Biochemist: The target is a thiol-disulfide isomerase or thioredoxin from an unclassified Prevotella: MKTIRNIYALLLCLLMMGCSSINEDNDVVERIVVGDHVPSFSVGVVDHGAPATFSTSHLTGETVIVFFSTKCGDCKRELPELNDYYLRHKDDPGFQMVAISRAEGEELVAPFWEEYGLEIPYSAQTDRHVYDLFASSIIPRVYFVSAQGIVTRVLIENFEVGE

The starting antibody Fv, numbered sequentially along each heavy (HC) and light (LC) chain, is: VH: DVKLVESGGGLVKLGGSLKLSCAASGFTFSRSFMSWVRQTPEKRLELVAVILRNGITTYYPDTVKGRFTISRDNAQNTLYLQMSSLKSEDTALYYCARRSVGDGFFIDYWGQGTTLTVSS VL: DVVMTQTPLSLPVSLGDQASISCRSSQSLVSILGINNLHWYLQKPGQSPKLLIYKASNRESGVPDRFSGSGSGTDFTLKISRVEAEDLGVYFCSQSLDLDITFGGGTKLEIK

Computed backbone of the complex, before any changes:
């Protein structure tokens, strides 16, 4: 009886340690850095109005993942230029690019894509679960991923005010 | 082949109104961001207004916000600038301008301009 | 507002000379992709402005290779390696960090 309870208490402490590690991760801004393997996820995307799927388990070439919000001033500045990057590279063998919203549904993302003339496949995520795999704060974020799933570049808005 | 032809400039009294037009050809007008830019008598260049593809998103600097309205007719390939409450500092040569393909941020083609003179 | 400062205001030259025009911005013009959103226009006498250089160093189609742009962040330069009569006019730099555009005050390239 006493030994069995101590085993369950130890197992419960291990589970609580896992929860504590999750809570401690909230203090880390950069959860994914250059050299890391890209987090595993699969999302629905809209590509020129048609449904498709993006998954990090099926990378075929250079892959670019963009995190954004349509209400973010820096994102409004950077998304058109990122779209130009997409248009220049979309026909490269195995190239993929996806823009994933942070807690912003299709009712906001779809009109924004149409008005800004954006062609990057987008995934309108109503929560921040996919974003949180990569970072705890700051958008826009751009992750370059190799066909082998290794993060090769991380670009964060470096336009700083006040030094 | 790109052509932007402004019209509708003239002499207007202080506080008056005027509408400028710009006829566009030689490119897919409905897919381009468009702007009005003015050149003052001192030869300074100033952005006046921006309009995105469908005409929903617009931008105005504070100097004209609330007085000027940019609009477009994609079926007629025409850009407009409705100006009201005109001030002497609005006297300028007004250019219709096409924004760059891809990002829409810089101007890659300018029309010939139409002159607005605001008199007291 | 991003303030654009051009120097010199007037640049007298002889044909065949090299010319150099400076443009400074009140804040960095670099994007997340490392692109400098600084552009150069030439307004010849009696004409509208024409795009010359975009994104700091890219020549627009039909622009001769004697024109080159360089610089990054806040400091930019336009060079003409050998001035020709057709190059005379007023040069403007411009920033386009977003939809809002501001222009430098202009540099008049003229014959001595």

Structural biologist: All the structures and binding effects here are predicted; none is measured.

Biochemist: How does binding change with arginine in place of HC Leu52, proline in place of HC Arg53, tyrosine in place of LC Ser28 and glutamate in place of LC Leu97?

Structural biologist: Predicted binding erodes sharply. In the parent sequence, our best design so far, HC Leu52 rests against target Glu115 and Tyr116, and HC Arg53 against target Gly117, while the two LC residues make little or no contact. The variant cannot be placed reliably. Proline may distort CDR-H2, but no single mutation can be blamed.

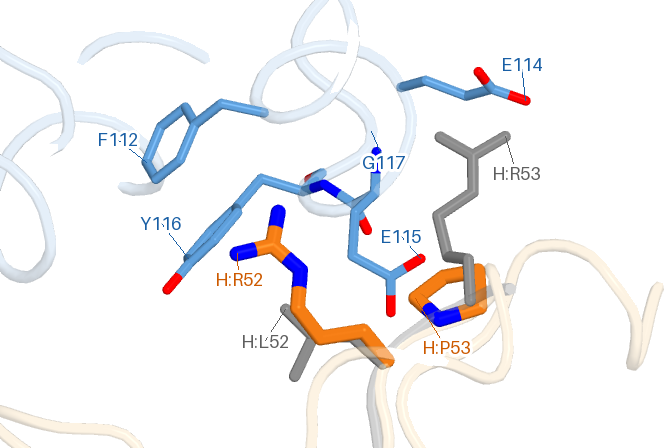
Arginine in place of HC Leu52 and proline in place of HC Arg53, overlaid on the parent pose near target Glu115, Tyr116 and Gly117, with old side chains gray, new ones orange and target residues blue. Dashes in these pictures mark polar contacts in a single prediction; the text counts only contacts that most of the models share.

Biochemist: Is the effect of threonine in place of HC Asn54 positive, negative or null?

Structural biologist: Positive for predicted affinity, so this becomes the parent sequence. Threonine keeps asparagine's backbone hydrogen bond to target Glu115, adds another hydrogen bond to it, and packs against target Glu114 and Glu115. HC Thr57 also gains a bond to that Glu115. A compact side chain bearing a hydroxyl seems to suit this acidic patch.

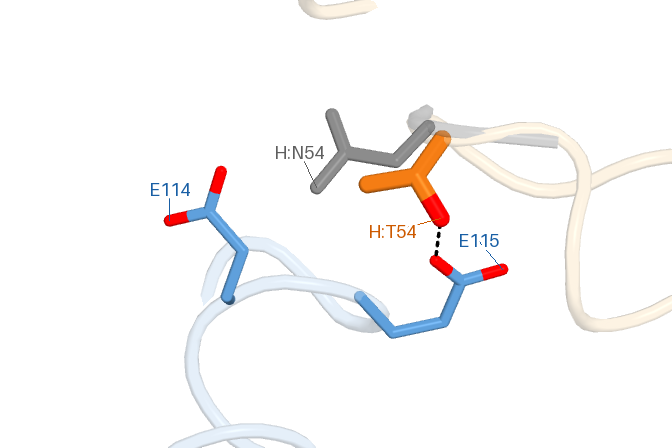
Threonine in place of HC Asn54, beside target Glu114 and Glu115.

Biochemist: Does binding improve on the parent sequence with methionine in place of HC Leu52, glutamate in place of HC Gly102, asparagine in place of LC Ser31 and proline in place of LC Ile32?

Structural biologist: No, predicted binding declines steeply. In the parent, LC Ser31 hydrogen-bonds to target Glu81, and LC Ile32 lies against target Leu155, Ile156 and Glu157, with a backbone bond to target Glu78. Proline lacks an amide hydrogen and could disrupt that bond, but with four mutations and no dependable pose, this is conjecture.

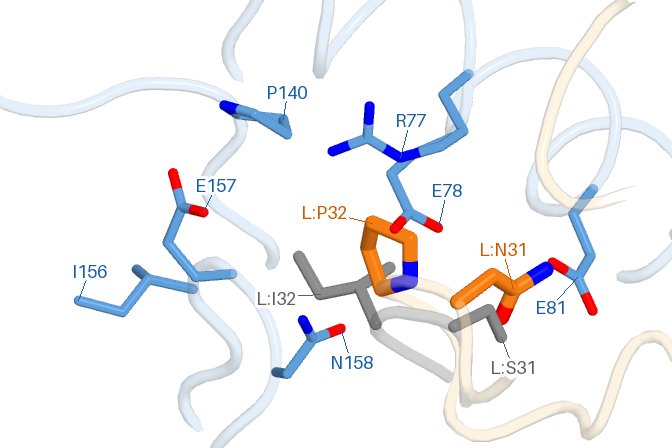
Proline in place of LC Ile32 and asparagine in place of LC Ser31, overlaid on the parent pose near target Glu78, Glu81 and Ile156.

Biochemist: What happens with glutamine in place of HC Ile56, histidine in place of LC Ser31, tyrosine in place of LC Ile35 and arginine in place of LC Asn37?

Structural biologist: Modelled binding weakens. HC Gln56 keeps the backbone bond to target Glu115, and LC His31 hydrogen-bonds to target Glu78 instead of Glu81. LC Tyr35 adds a bond to target Arg88, and LC Arg37 a salt bridge to target Glu81. However, LC Ile32 loses target Ile156, and HC Asp103 approaches the like-charged target Glu81. Those costs may outweigh the new polar contacts.

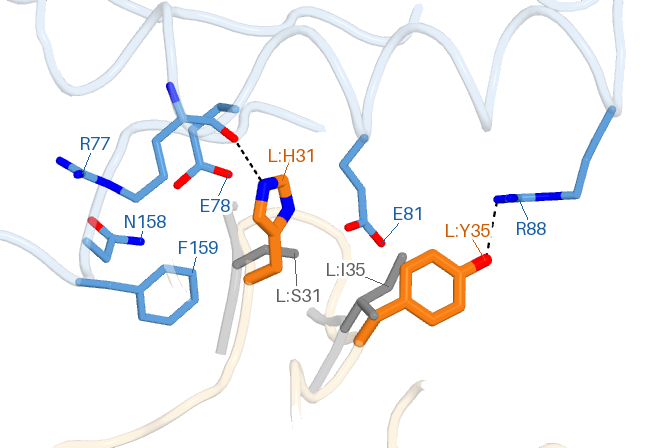
Histidine in place of LC Ser31 and tyrosine in place of LC Ile35, with target Glu78, Glu81 and Arg88.

Biochemist: Which way does affinity move with glutamine in place of HC Phe105, methionine in place of LC Ile32, histidine in place of LC Asn37 and phenylalanine in place of LC Leu97?

Structural biologist: Upward in the prediction, and all four join the parent sequence. LC Met32 keeps isoleucine's contacts and also reaches target Pro140 and Val142, suggesting that a long, flexible side chain fits this hydrophobic patch. LC His37 hydrogen-bonds to target Glu81, and LC Phe97 lies against target Arg77, which leucine only grazes. HC Gln105 gives up phenylalanine's packing against target Arg77 and Pro80, and LC Lys55 loses its salt bridge to target Asp84. The gain belongs to the set as a whole.

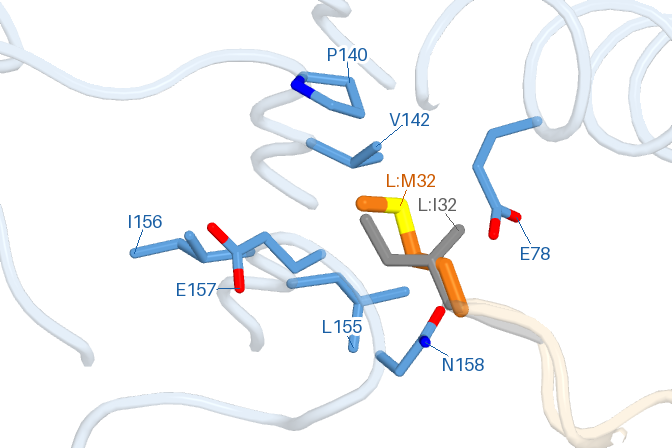
Methionine in place of LC Ile32, among target Glu78, Pro140, Val142, Leu155 and Ile156.

Biochemist: Is binding stronger with serine in place of HC Phe33, threonine in place of HC Ile56, leucine in place of HC Gly102 and aspartate in place of LC Ser31?

Structural biologist: No, it is predicted to be far weaker, and no trustworthy pose emerges. Serine removes the ring that meets target Tyr116, while aspartate puts a negative charge where LC Ser31 bonds to target Glu81. Either could hurt, but this trial cannot separate them from the other mutations.

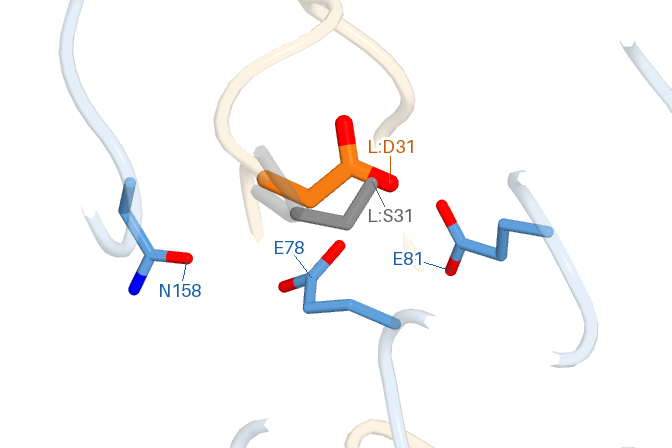
Aspartate in place of LC Ser31, overlaid on the parent pose near target Glu78, Glu81 and Asn158.

Biochemist: How does arginine in place of LC Phe97 change binding?

Structural biologist: It leaves predicted binding about as is, so phenylalanine stays. Arginine still packs against target Arg77 and adds a salt bridge to target Glu78, but repulsion between the two arginines may cancel the benefit.

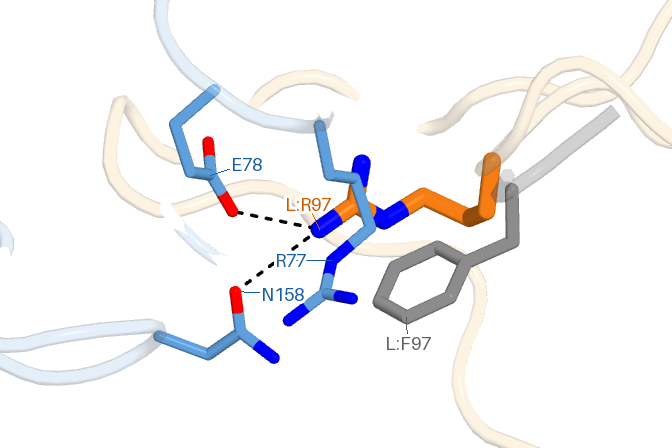
Arginine in place of LC Phe97, beside target Arg77 and Glu78.

Biochemist: Is lysine in place of LC Leu33 positive, negative or null for affinity?

Structural biologist: Strongly negative, as computed. Leucine nestles against target Glu81 and Leu82. Lysine leaves both for target Tyr85 and brings its positive charge near target Arg88, while HC Asp103 loses its hold on target Glu81 and Asp84. Lost nonpolar packing plus repulsion is a plausible explanation.

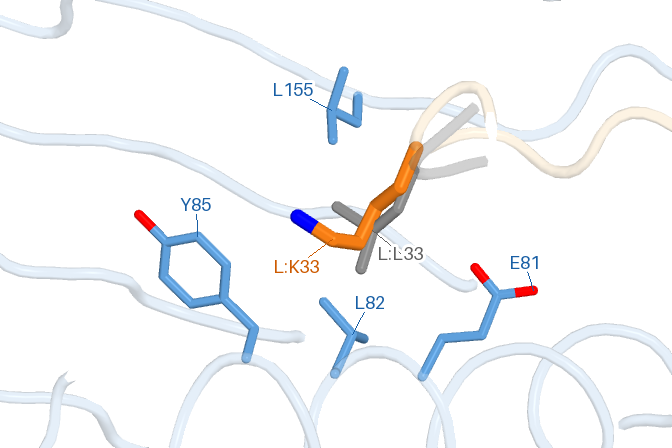
Lysine in place of LC Leu33, with target Glu81, Leu82 and Tyr85.

Biochemist: Does asparagine in place of HC Ile56 improve on the parent sequence?

Structural biologist: No, predicted binding is on a par, and isoleucine stays. Both residues reach target Glu115 through a backbone hydrogen bond, which probably explains why this side-chain swap matters little.

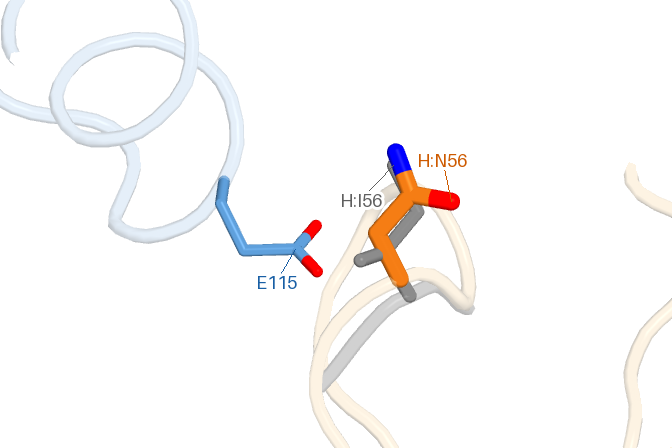
Asparagine in place of HC Ile56, beside target Glu115.

Biochemist: What does aspartate in place of HC Gly102 do?

Structural biologist: Expected binding hardly changes, and glycine is kept. This CDR-H3 glycine only brushes target Asp84, and aspartate sets a like charge beside it. Neighbouring contacts shift, perhaps in compensation: HC Asp103 loses both its backbone bond and its charge conflict with target Asp84, and HC Gln105 bonds to the backbone of target Arg77.

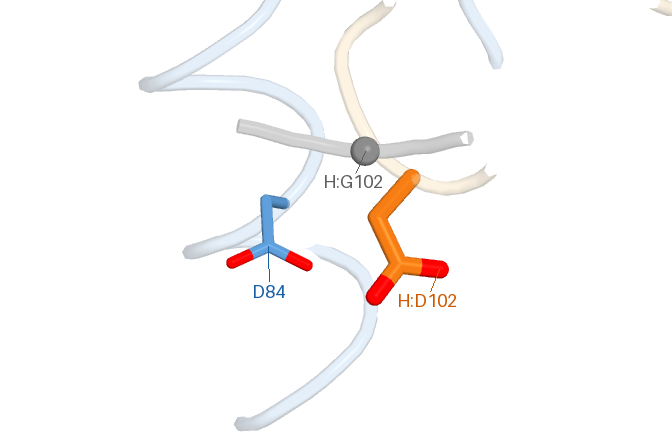
Aspartate in place of HC Gly102, beside target Asp84.

Biochemist: Is the effect of tyrosine in place of LC Phe97 positive, negative or null?

Structural biologist: Essentially null in the prediction, so the parent sequence stands. Either ring lies against target Arg77, and the added hydroxyl finds no steady partner here.

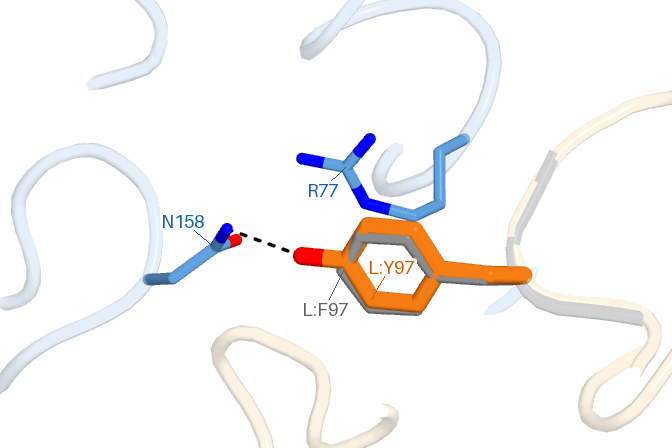
Tyrosine in place of LC Phe97, with target Arg77 and Asn158.

Biochemist: Does the version with methionine in place of LC Leu33 bind better?

Structural biologist: No, modelled binding is comparable, and leucine remains. Methionine preserves the packing against target Glu81 and Leu82 and adds target Tyr85. Taken with the lysine trial, this suggests that nonpolar character matters more here than exact shape.

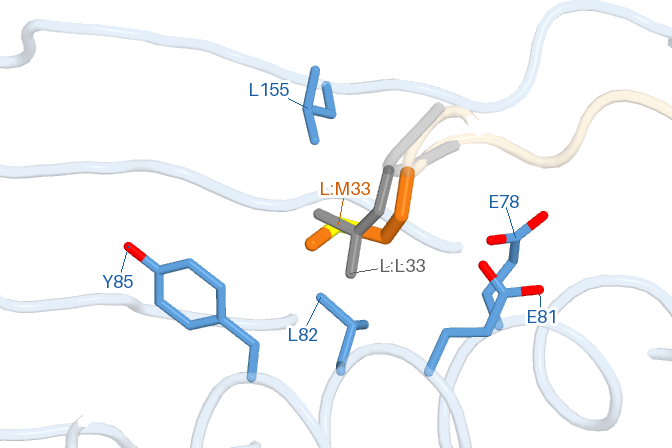
Methionine in place of LC Leu33, with target Glu81, Leu82 and Tyr85.

Biochemist: How does binding respond to isoleucine in place of HC Phe33, threonine in place of HC Leu52, leucine in place of HC Ile56 and tyrosine in place of LC Phe97?

Structural biologist: It is predicted to drop greatly. Neither HC Ile33 nor HC Thr52 keeps the packing against target Tyr116, and HC Arg53, Thr54 and Leu56 all lose contacts with target Glu115. LC Tyr97 gains a hydrogen bond to target Glu78. Since that tyrosine is neutral alone, the HC mutations are the likely cause, though their individual shares are unknown.

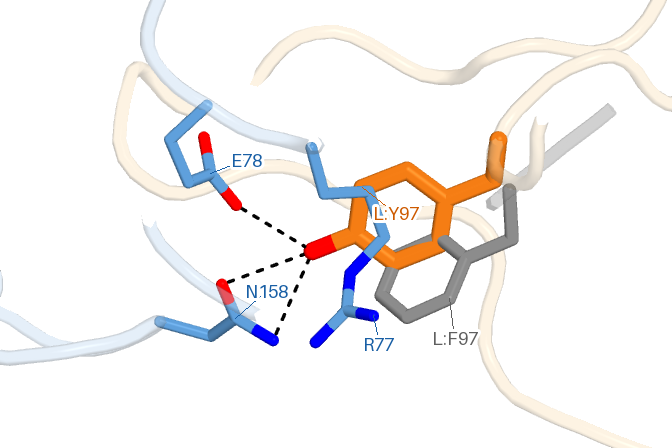
Tyrosine in place of LC Phe97, with target Arg77, Glu78 and Asn158.

Biochemist: Does tyrosine in place of HC Gly55 raise affinity, lower it or neither?

Structural biologist: It lowers predicted affinity. Glycine only skims target Glu115, tyrosine makes no lasting contact, and neighbouring HC Ile56 loses its backbone bond to that glutamate. Glycine may permit a CDR-H2 turn that a bulky residue strains.

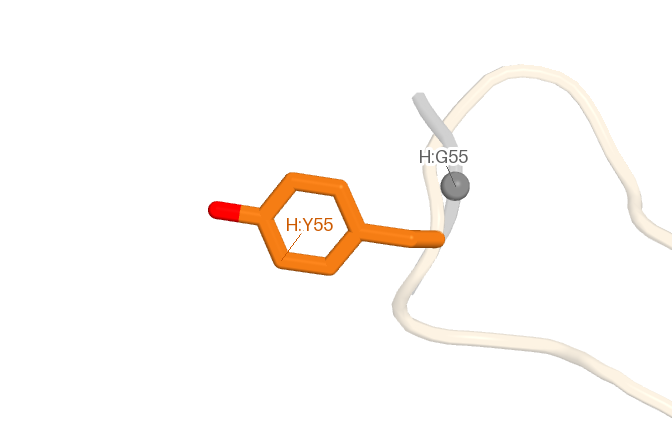
Tyrosine in place of HC Gly55, with no target residue near enough to draw.

Biochemist: Compared with the parent sequence, is binding improved by tryptophan in place of HC Arg53?

Structural biologist: No, computed binding declines. Tryptophan retains arginine's packing against target Glu115 and Gly117 and bonds to the backbone of target Glu114, but HC Thr57 loses a hydrogen bond to target Glu115. Removing a positive charge beside two glutamates may also cost something.

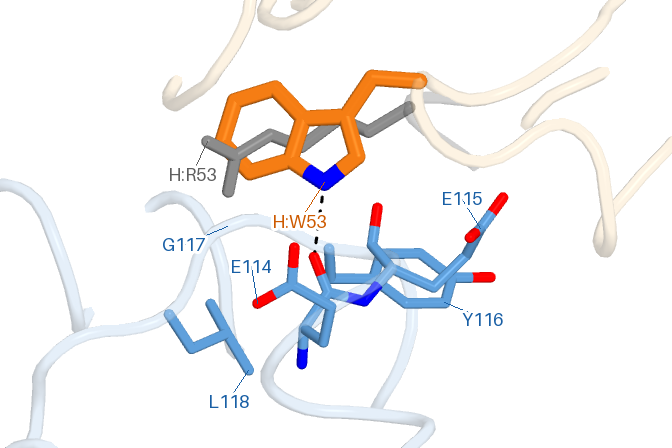
Tryptophan in place of HC Arg53, beside target Glu114, Glu115 and Gly117.

Biochemist: How does alanine in place of HC Phe106 change binding?

Structural biologist: It boosts predicted binding and is carried forward. Neither residue makes steady contact with the target. Elsewhere, LC His37 gains packing against target Glu81, while HC Asp103 loses packing against target Glu81 and Asp84 and a salt bridge to target Arg88. These contacts don't explain the gain; CDR-H3 may settle differently.

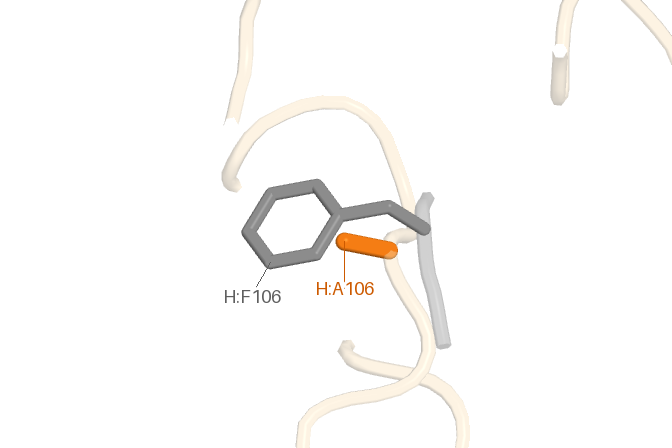
Alanine in place of HC Phe106, with no target residue near enough to draw.

Biochemist: Which design is best overall?

Structural biologist: The one carrying HC Thr54, Gln105 and Ala106 with LC Met32, His37 and Phe97. It has a confidently modelled interface and is predicted to bind far better than the start: VH: DVKLVESGGGLVKLGGSLKLSCAASGFTFSRSFMSWVRQTPEKRLELVAVILRTGITTYYPDTVKGRFTISRDNAQNTLYLQMSSLKSEDTALYYCARRSVGDGQAIDYWGQGTTLTVSS VL: DVVMTQTPLSLPVSLGDQASISCRSSQSLVSMLGINHLHWYLQKPGQSPKLLIYKASNRESGVPDRFSGSGSGTDFTLKISRVEAEDLGVYFCSQSFDLDITFGGGTKLEIK

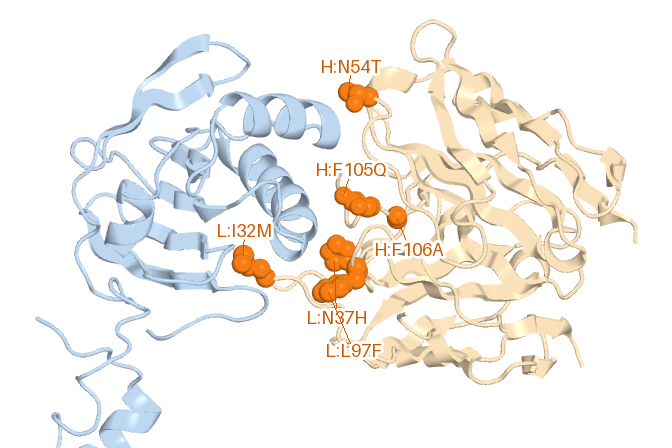
The whole final complex, with the target pale blue, the binder pale orange and side chains that differ from the start as orange spheres.

Biochemist: What does this target want from a binder?

Structural biologist: The predictions favor two main anchors. In one, CDR-H2 surrounds target Glu115 with hydrogen bonds from HC Thr54, Thr57 and the backbone of HC Ile56, apparently helped by flexible HC Gly55 and positive HC Arg53. Beside them, hydrophobic HC Phe33 and Leu52 cover target Tyr116, though those two are only ever mutated in combinations.

In the other, CDR-L1 supplies nonpolar side chains: LC Met32 for the patch around target Pro140, Val142 and Leu155, and leucine or methionine at LC position 33 against target Leu82 and Tyr85. Nearby, LC His37 offers target Glu81 a hydrogen bond, and phenylalanine, tyrosine and arginine at LC position 97 serve about equally against target Arg77. Away from direct contact, alanine is preferred to phenylalanine at HC position 106.

The predictions disfavor lysine at LC position 33, tyrosine at HC position 55 and tryptophan at HC position 53. Less certainly, they argue against prolines in the contact loops, stripping the packing from target Tyr116, and adding an acid beside target Glu81.